# Fitting a nanobody to a bacterial DNA repair protein

A lone tryptophan sits in a helix of our target, a DNA repair protein from Hyphomicrobiales. The site considered here runs from that acid-rich helix across neighboring strands and loops.

Target sequence: MKHEGYIAEVSYEDGDALMNGVVVNARGTLHFAGRDIDDLRRAFAETIDDYREWCKDRGVEPEKPYSGTLSLRIPPELHKRVAEQAAKAGESINQFIAARLADVA

Starting nanobody: QVQLVESGGGLVQPGGRLRLSCAASGFPFRGNAIQWYRQSPGTERELVAAIQFGGRSTDYGDSVKGRFTISRDNAKTTVYLEMNSLKPEDTATYYCSAFVGYEEYWGRGTQVTVSS

Computed backbone of the complex, before any changes:
Amino acid sequence: MKHEGYIAEVSYEDGDALMNGVVVNARGTLHFAGRDIDDLRRAFAETIDDYREWCKDRGVEPEKPYSGTLSLRIPPELHKRVAEQAAKAGESINQFIAARLADVA
Amino acid sequence: QVQLVESGGGLVQPGGRLRLSCAASGFPFRGNAIQWYRQSPGTERELVAAIQFGGRSTDYGDSVKGRFTISRDNAKTTVYLEMNSLKPEDTATYYCSAFVGYEEYWGRGTQVTVSS
């Protein structure tokens, strides 16, 4: 679920009264809840907007969403080995690296 | 450390009113939805009310709609439950809860008893 660059993970456990959303691409925790998906979408948008307004009123910088884009500088020999391994897996170098980062994160 | 502390429970006659408080600490109170649940012995825990960070979006359990009002004061890091027109069926232990990250936290609860 996405809103203004923020990405939220949605969860619901059997027996829960509410569906839950947690923002996953910011340093702090933002949580919201709703009875159904439409309520949850509205709660998400309102939570982000109210959080930003709250920060603005207090002169505090809101936690920024991580874009998912980064730059790496690695040794040329490692670069070659990673490219070779990605080709063996039938993946782009970005796909291969992202999958391995997901394994260790 | 995350703490949620309920207060304001007690014994009240049918038709009476109470105000419960949930004082929150140990997490960024800003940006978290807060919920009230209740449980009687031998029953499952039920949602009473929920409020989003900004206070604009609220939800209520069907059995309390129109009688209970949830509100929050972010400056005091406190959520309130105003309970009006109380009935014997409202007798329960009342808990507040919040998610911080992926973990759900609960207070110790406050007892509300409605009897003549």

All structures and binding effects below are computed, and none has been measured. Numbering is sequential along each chain and follows no antibody scheme. Each candidate makes substitutions in the best nanobody so far, the parent sequence, and is compared with it. The first parent has no reliably modelled placement on the target.

## Candidate 1

Q: What happens with R56->P in CDR2 and G101->P in CDR3?

A: The candidate scores below the parent sequence. Proline restricts the backbone and removes a hydrogen-bond donor, but neither design docks convincingly, so contacts cannot explain the result.

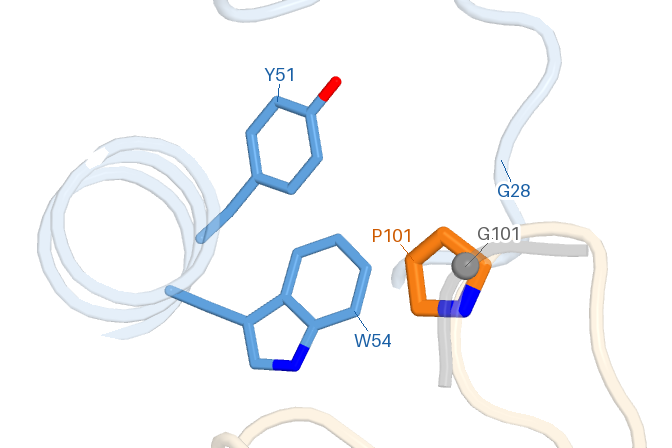
G101->P near target Y51 and W54, with the old binder overlaid on the new pose; old side chains are gray, new ones orange and target residues blue. Throughout, dashed lines are the polar contacts of just the one model drawn; the text goes by what most predictions agree on, which may be fewer bonds.

## Candidate 2

Q: How does P28->N fare in CDR1?

A: Predicted affinity is about the same. A more flexible, polar residue leaves the placement unresolved, and the parent stays.

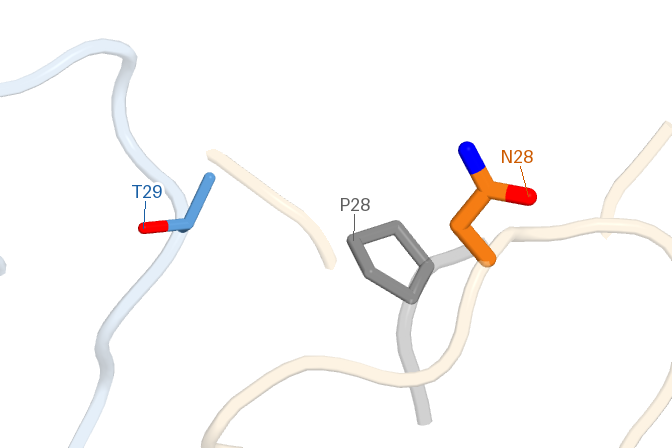
P28->N beside target T29.

## Candidate 3

Q: What about adding charges, with P28->K in CDR1 and G54->D in CDR2?

A: The pair is computed to be unfavorable. With the pose still uncertain, neither charge can be assigned a partner.

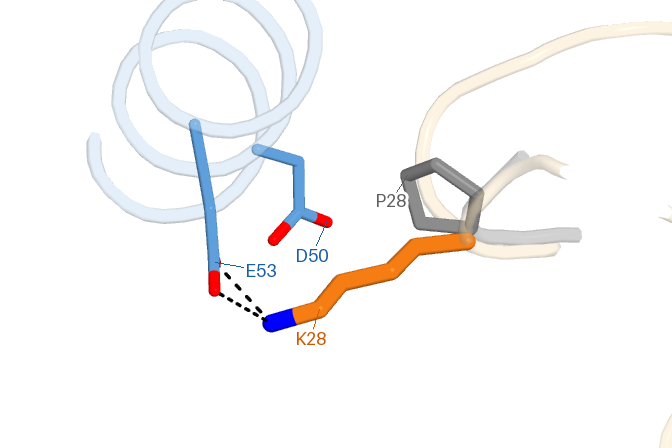
P28->K near target D50 and E53, with the old binder overlaid on the new pose.

## Candidate 4

Q: What follows from G31->S, G54->I and F99->I, one in each CDR?

A: This candidate scores below its parent. Two flexible glycines and an aromatic ring go at once, and there is no trustworthy pose to separate their effects.

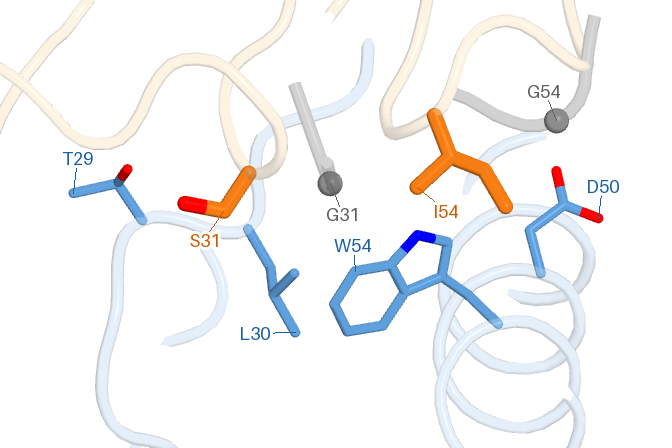
G31->S and G54->I with target T29, L30, D50 and W54.

## Candidate 5

Q: What does R30->M do in CDR1?

A: The modelled interface improves, and the candidate becomes the parent sequence. A credible pose emerges, with binder M30 resting against target W54. Methionine's flexible, nonpolar chain plausibly suits the indole ring without the cost of burying a charge.

In this pose, binder G31 makes a backbone-to-backbone hydrogen bond with target H31, on a strand, while binder F99 lies against target N20 and H31.

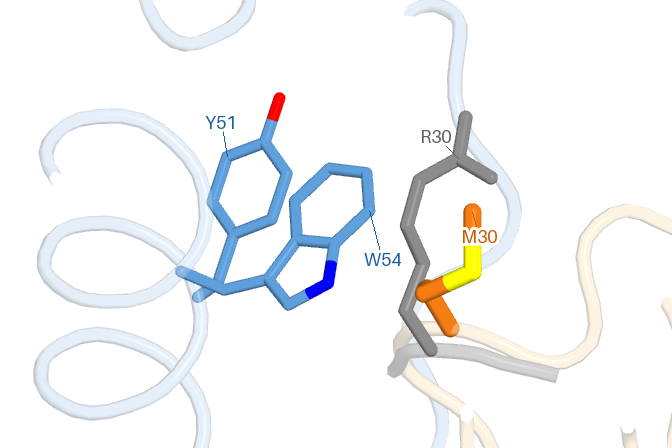
R30->M with target Y51 and W54.

## Candidate 6

Q: How do G31->T in CDR1 and F99->M in CDR3 compare?

A: Predicted affinity is lower, and the placement becomes uncertain again. Branched threonine may disturb the backbone bond to target H31, or methionine may fit poorly where a flat ring met target N20 and H31. The pair cannot tell us which.

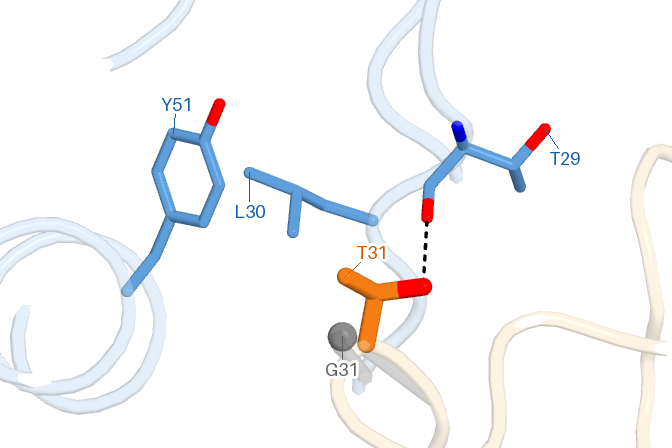
G31->T with target T29, L30 and Y51.

## Candidate 7

Q: What is the effect of G101->I in CDR3?

A: The candidate scores level with the parent, which is kept. Isoleucine only grazes target V22 and T29, as glycine does, so its bulk seems to add little. Neighboring binder Y102 loses its hydrogen bond and packing with target E9.

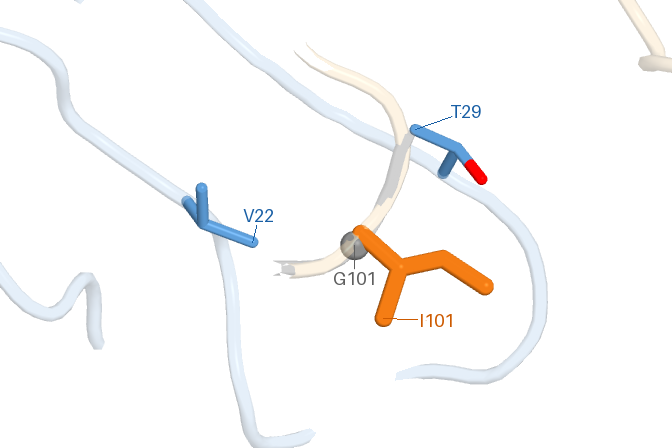
G101->I with target V22 and T29.

## Candidate 8

Q: What happens when CDR2 takes G54->R and D59->Y?

A: The modelled interface deteriorates, leaving no dependable pose. In the parent, binder G54 brushes target D50, and binder D59 forms a salt bridge with target R35, despite the like charge of target D39 nearby. Tyrosine cannot make that bridge, a plausible cost, though the new arginine may also matter.

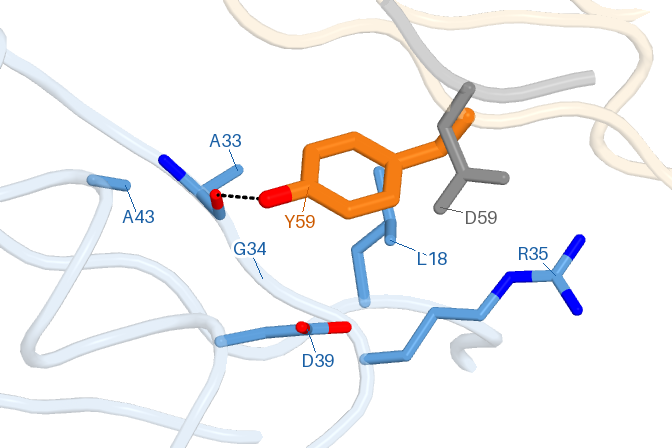
D59->Y with target A33, R35 and D39.

## Candidate 9

Q: How does the nanobody respond to G31->L, G54->F and V100->R, spread across its CDRs?

A: The trio is computed to be unfavorable. The original binder residues make the backbone bond to target H31 and light contact with target D50 and T29, respectively. Three larger side chains may crowd the site, but the pose is now too uncertain to show it.

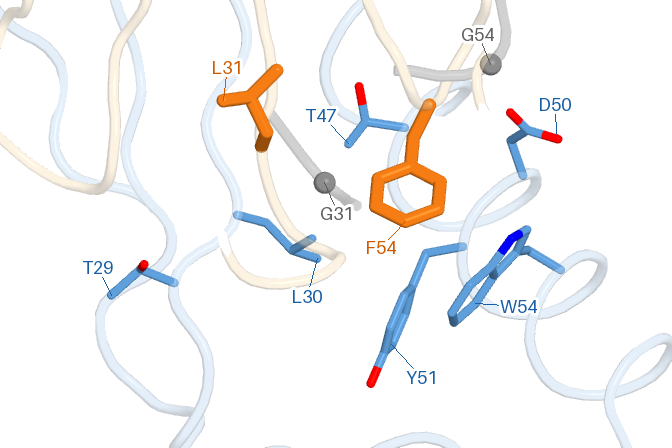
G54->F and G31->L with target L30, D50, Y51 and W54.

## Candidate 10

Q: What comes of A50->V in CDR2 with F99->W in CDR3?

A: Predicted affinity is higher, and both substitutions carry forward. Valine settles against target L18, which alanine only skims. Tryptophan keeps phenylalanine's contacts with target N20 and H31, reaches S11 and adds a hydrogen bond to N20. A broad ring with a polar NH seems suited to this partly polar strand surface, although either substitution could supply the gain.

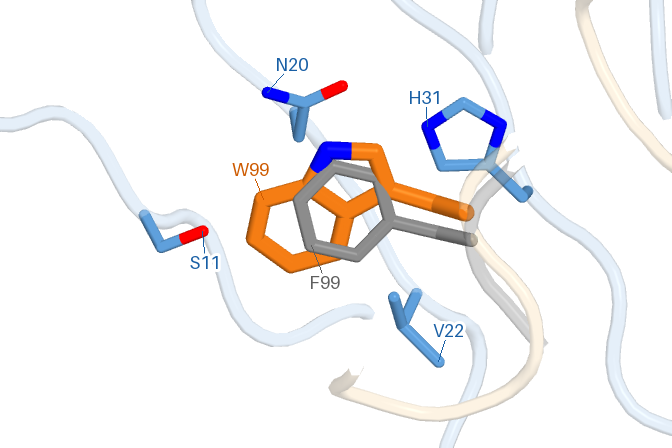
F99->W with target S11, N20, V22 and H31.

## Candidate 11

Q: Where do N32->I in CDR1, plus F53->L and S57->R in CDR2, lead?

A: The candidate scores far below the parent sequence. Arginine replaces serine's hydrogen bond to target E46 with salt bridges to D39 and E46, but approaches the target's positive R42. Leucine meets target T47 and D50, giving up phenylalanine's contacts with Y51 and W54. Position 32 remains only lightly engaged.

Binder A33 also loses its backbone pairing with target H31 and its contact with F32. These losses may outweigh the new salt bridges.

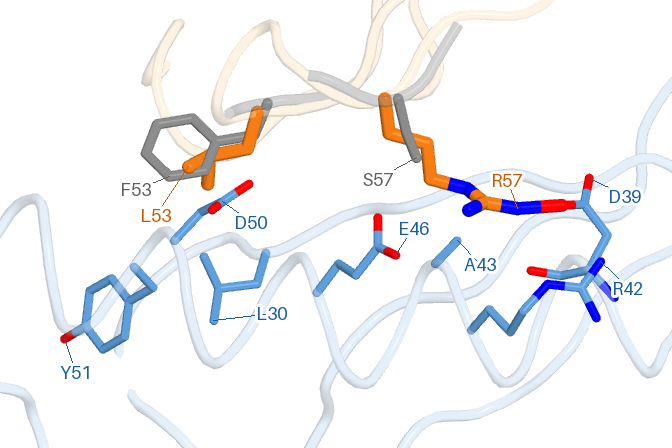
F53->L and S57->R with target D39, R42, E46, D50 and Y51.

## Candidate 12

Q: What does G31->F do by itself in CDR1?

A: It is computed to be unfavorable. The ring reaches target L30 and W54 and the backbone bond to target H31 survives, while binder Y102 gains contact with target V22. However, binder A33 loses its backbone pairing with target H31, and binder D59 its packing against target R35. Binder F53 already touches target W54, so the two phenylalanines may compete for room.

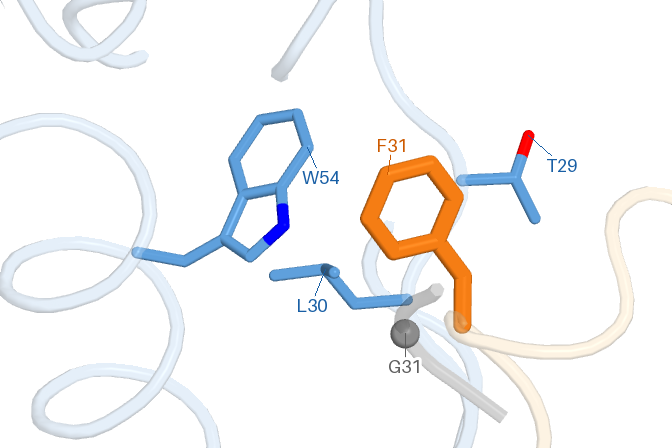
G31->F with target T29, L30 and W54.

## Candidate 13

Q: How do M30->Y, F53->Y and Y102->V, one per CDR, perform?

A: Predicted affinity is lower. Binder Y30 touches target Y51 and W54, just as methionine does in this parent, while binder Y53 keeps target D50 and W54 but loses Y51. Valine, short and nonpolar, forfeits Y102's hydrogen bond and packing with target E9. That is a likely contributor, though it is not isolated.

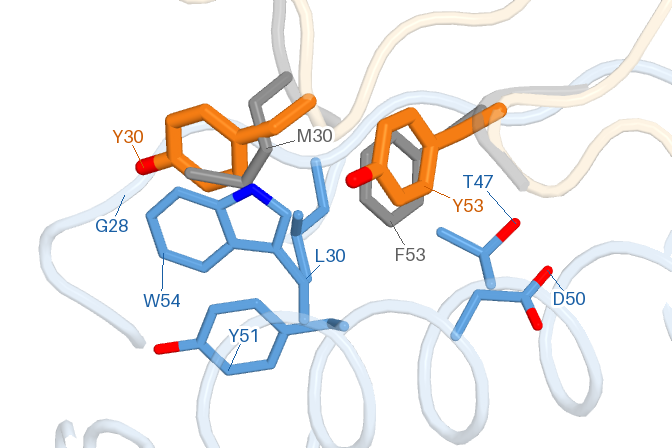
M30->Y and F53->Y with target D50, Y51 and W54.

## Candidate 14

Q: What results from G101->D and E104->T, both in CDR3?

A: The modelled interface improves, giving a new parent sequence. Neither new residue steadily touches the target, so the effect may be indirect, perhaps through loop shape.

Binder W99 and Y102 gain contact with target V22, and framework Y37 with target A17. Meanwhile, binder W99 loses its hydrogen bond to target N20, binder A33 its backbone pairing with target H31, and binder D59 its packing against target R35. These contacts alone do not explain the net gain.

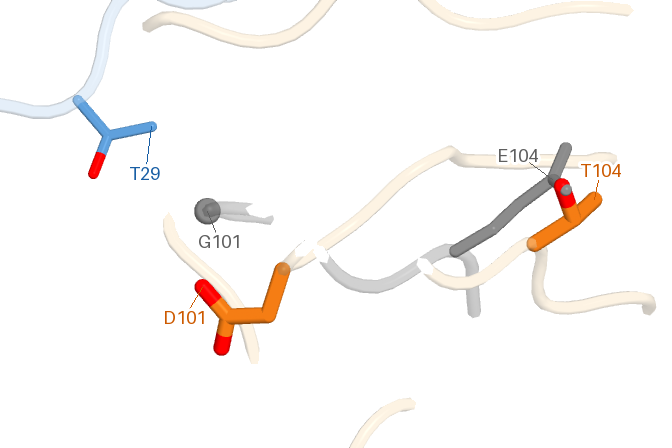
G101->D and E104->T, shown with target T29.

## Candidate 15

Q: What if G31->F in CDR1 comes with V50->A and F53->A in CDR2?

A: The candidate scores above its parent, and all three substitutions are kept. Alanine at 53 leaves target D50, Y51 and W54, while binder F31 nestles against target L30, Y51 and W54 and retains its backbone bond to H31. Position 50, alanine again, only skims target L18. Binder S57 gains a backbone hydrogen bond with target E46, and binder D59 regains packing against target R35.

Compare candidate 12: removing one ring plausibly makes room for the other. This remains an inference, since positions 50, 101 and 104 also differ.

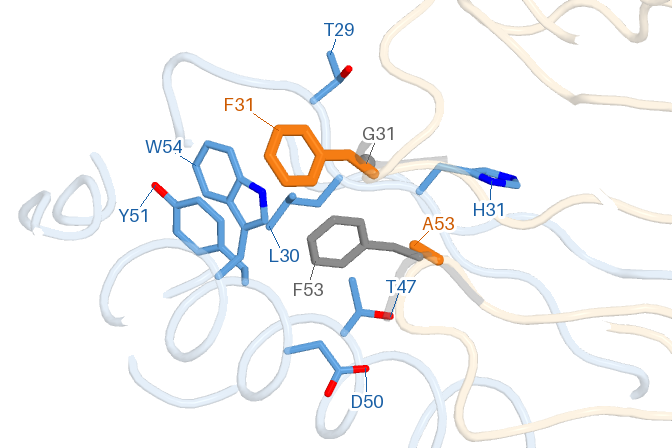
G31->F and F53->A with target L30, H31, Y51 and W54.

## Candidate 16

Q: What is the effect of S57->F in CDR2 and Y102->F in CDR3?

A: The modelled interface deteriorates. Both substitutions remove a hydroxyl. Binder F57 touches target E46 without serine's hydrogen bonds, and binder F102 touches target E9 and V22 without tyrosine's bond to E9. Nonpolar rings probably leave these glutamates less well satisfied. Binder R56 also loses its packing against target E46.

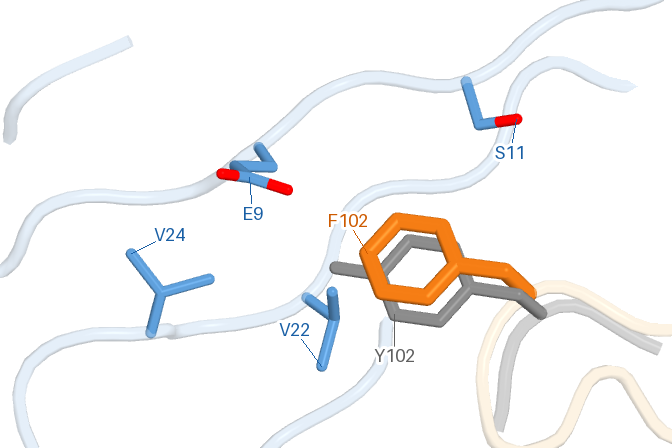
Y102->F with target E9, S11, V22 and V24.

## Candidate 17

Q: How do R56->M and D59->R play out in CDR2?

A: Together they are computed to be unfavorable. Methionine touches target D50 but cannot keep arginine's salt bridge to it. Binder R59 trades the bridge with target R35 for bridges with D39 and E46.

Elsewhere, binder F31 loses target W54, framework L47 loses target A17, and binder S57 exchanges its backbone bond with target E46 for packing. The rearranged charges may pull the nanobody out of its better fit.

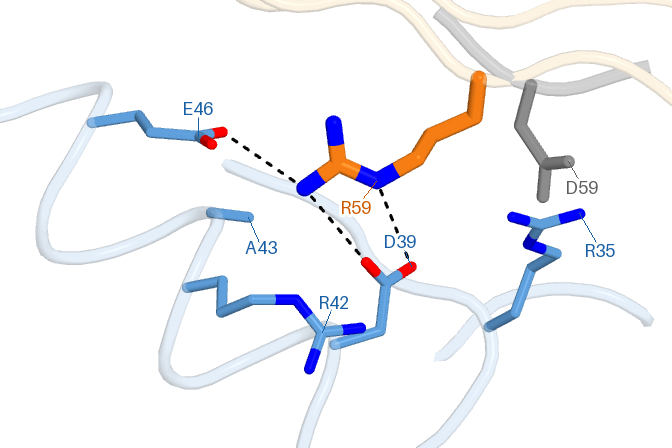
D59->R with target R35, D39, R42 and E46.

## Candidate 18

Q: What happens with A33->I in CDR1, and G54->E and S57->I in CDR2?

A: Predicted affinity is far lower, and no reliable pose remains. Isoleucine may be too bulky where binder A33 lies against target H31 and F32. Glutamate could repel target D50, and isoleucine at 57 lacks the hydroxyl that bonds to target E46. Any of these could contribute.

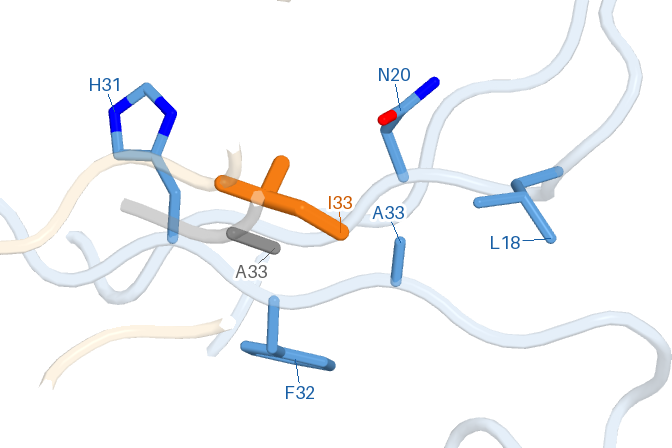
A33->I with target L18, N20, H31, F32 and A33.

## What this target wants

The best design is candidate 15, carrying R30->M, G31->F, F53->A, F99->W, G101->D and E104->T. It scores far above the start, with moderate confidence in the modelled interface.

Final nanobody: QVQLVESGGGLVQPGGRLRLSCAASGFPFMFNAIQWYRQSPGTERELVAAIQAGGRSTDYGDSVKGRFTISRDNAKTTVYLEMNSLKPEDTATYYCSAWVDYETYWGRGTQVTVSS

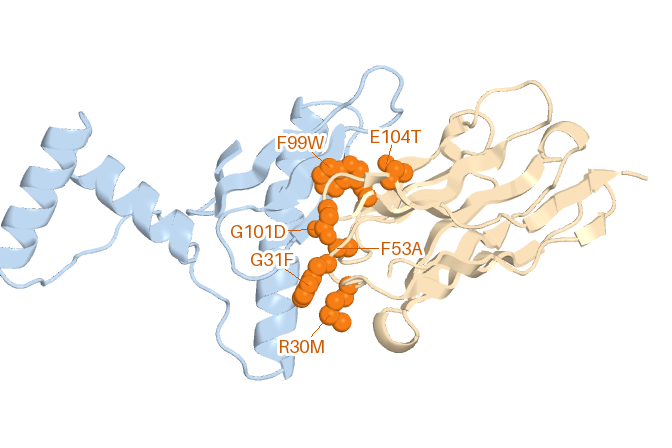
The final complex, with the target pale blue, the binder pale orange and side chains that differ from the start as orange spheres.

The predictions favor nonpolar cover for target W54: methionine at binder position 30, the only gain traced to a single substitution, and phenylalanine at 31 when 53 is small. Along the strands, they favor backbone bonds from binder F31 and a small A33 to target H31, and a broad tryptophan at 99 across target S11, N20, V22 and H31. Binder Q35, Y37 and L47 cover the target's A17 and L18 loop.

The charged surroundings appear to suit specific partners: binder R56 for target D50, binder D59 for target R35, and hydroxyls on binder S57 and Y102 for target E46 and E9.

The predictions argue against large rings at both 31 and 53, stripping those hydroxyls, or trading an established fit for extra salt bridges. Every candidate replacing binder G54 also scores below its parent, though always with other substitutions, so that warning is tentative.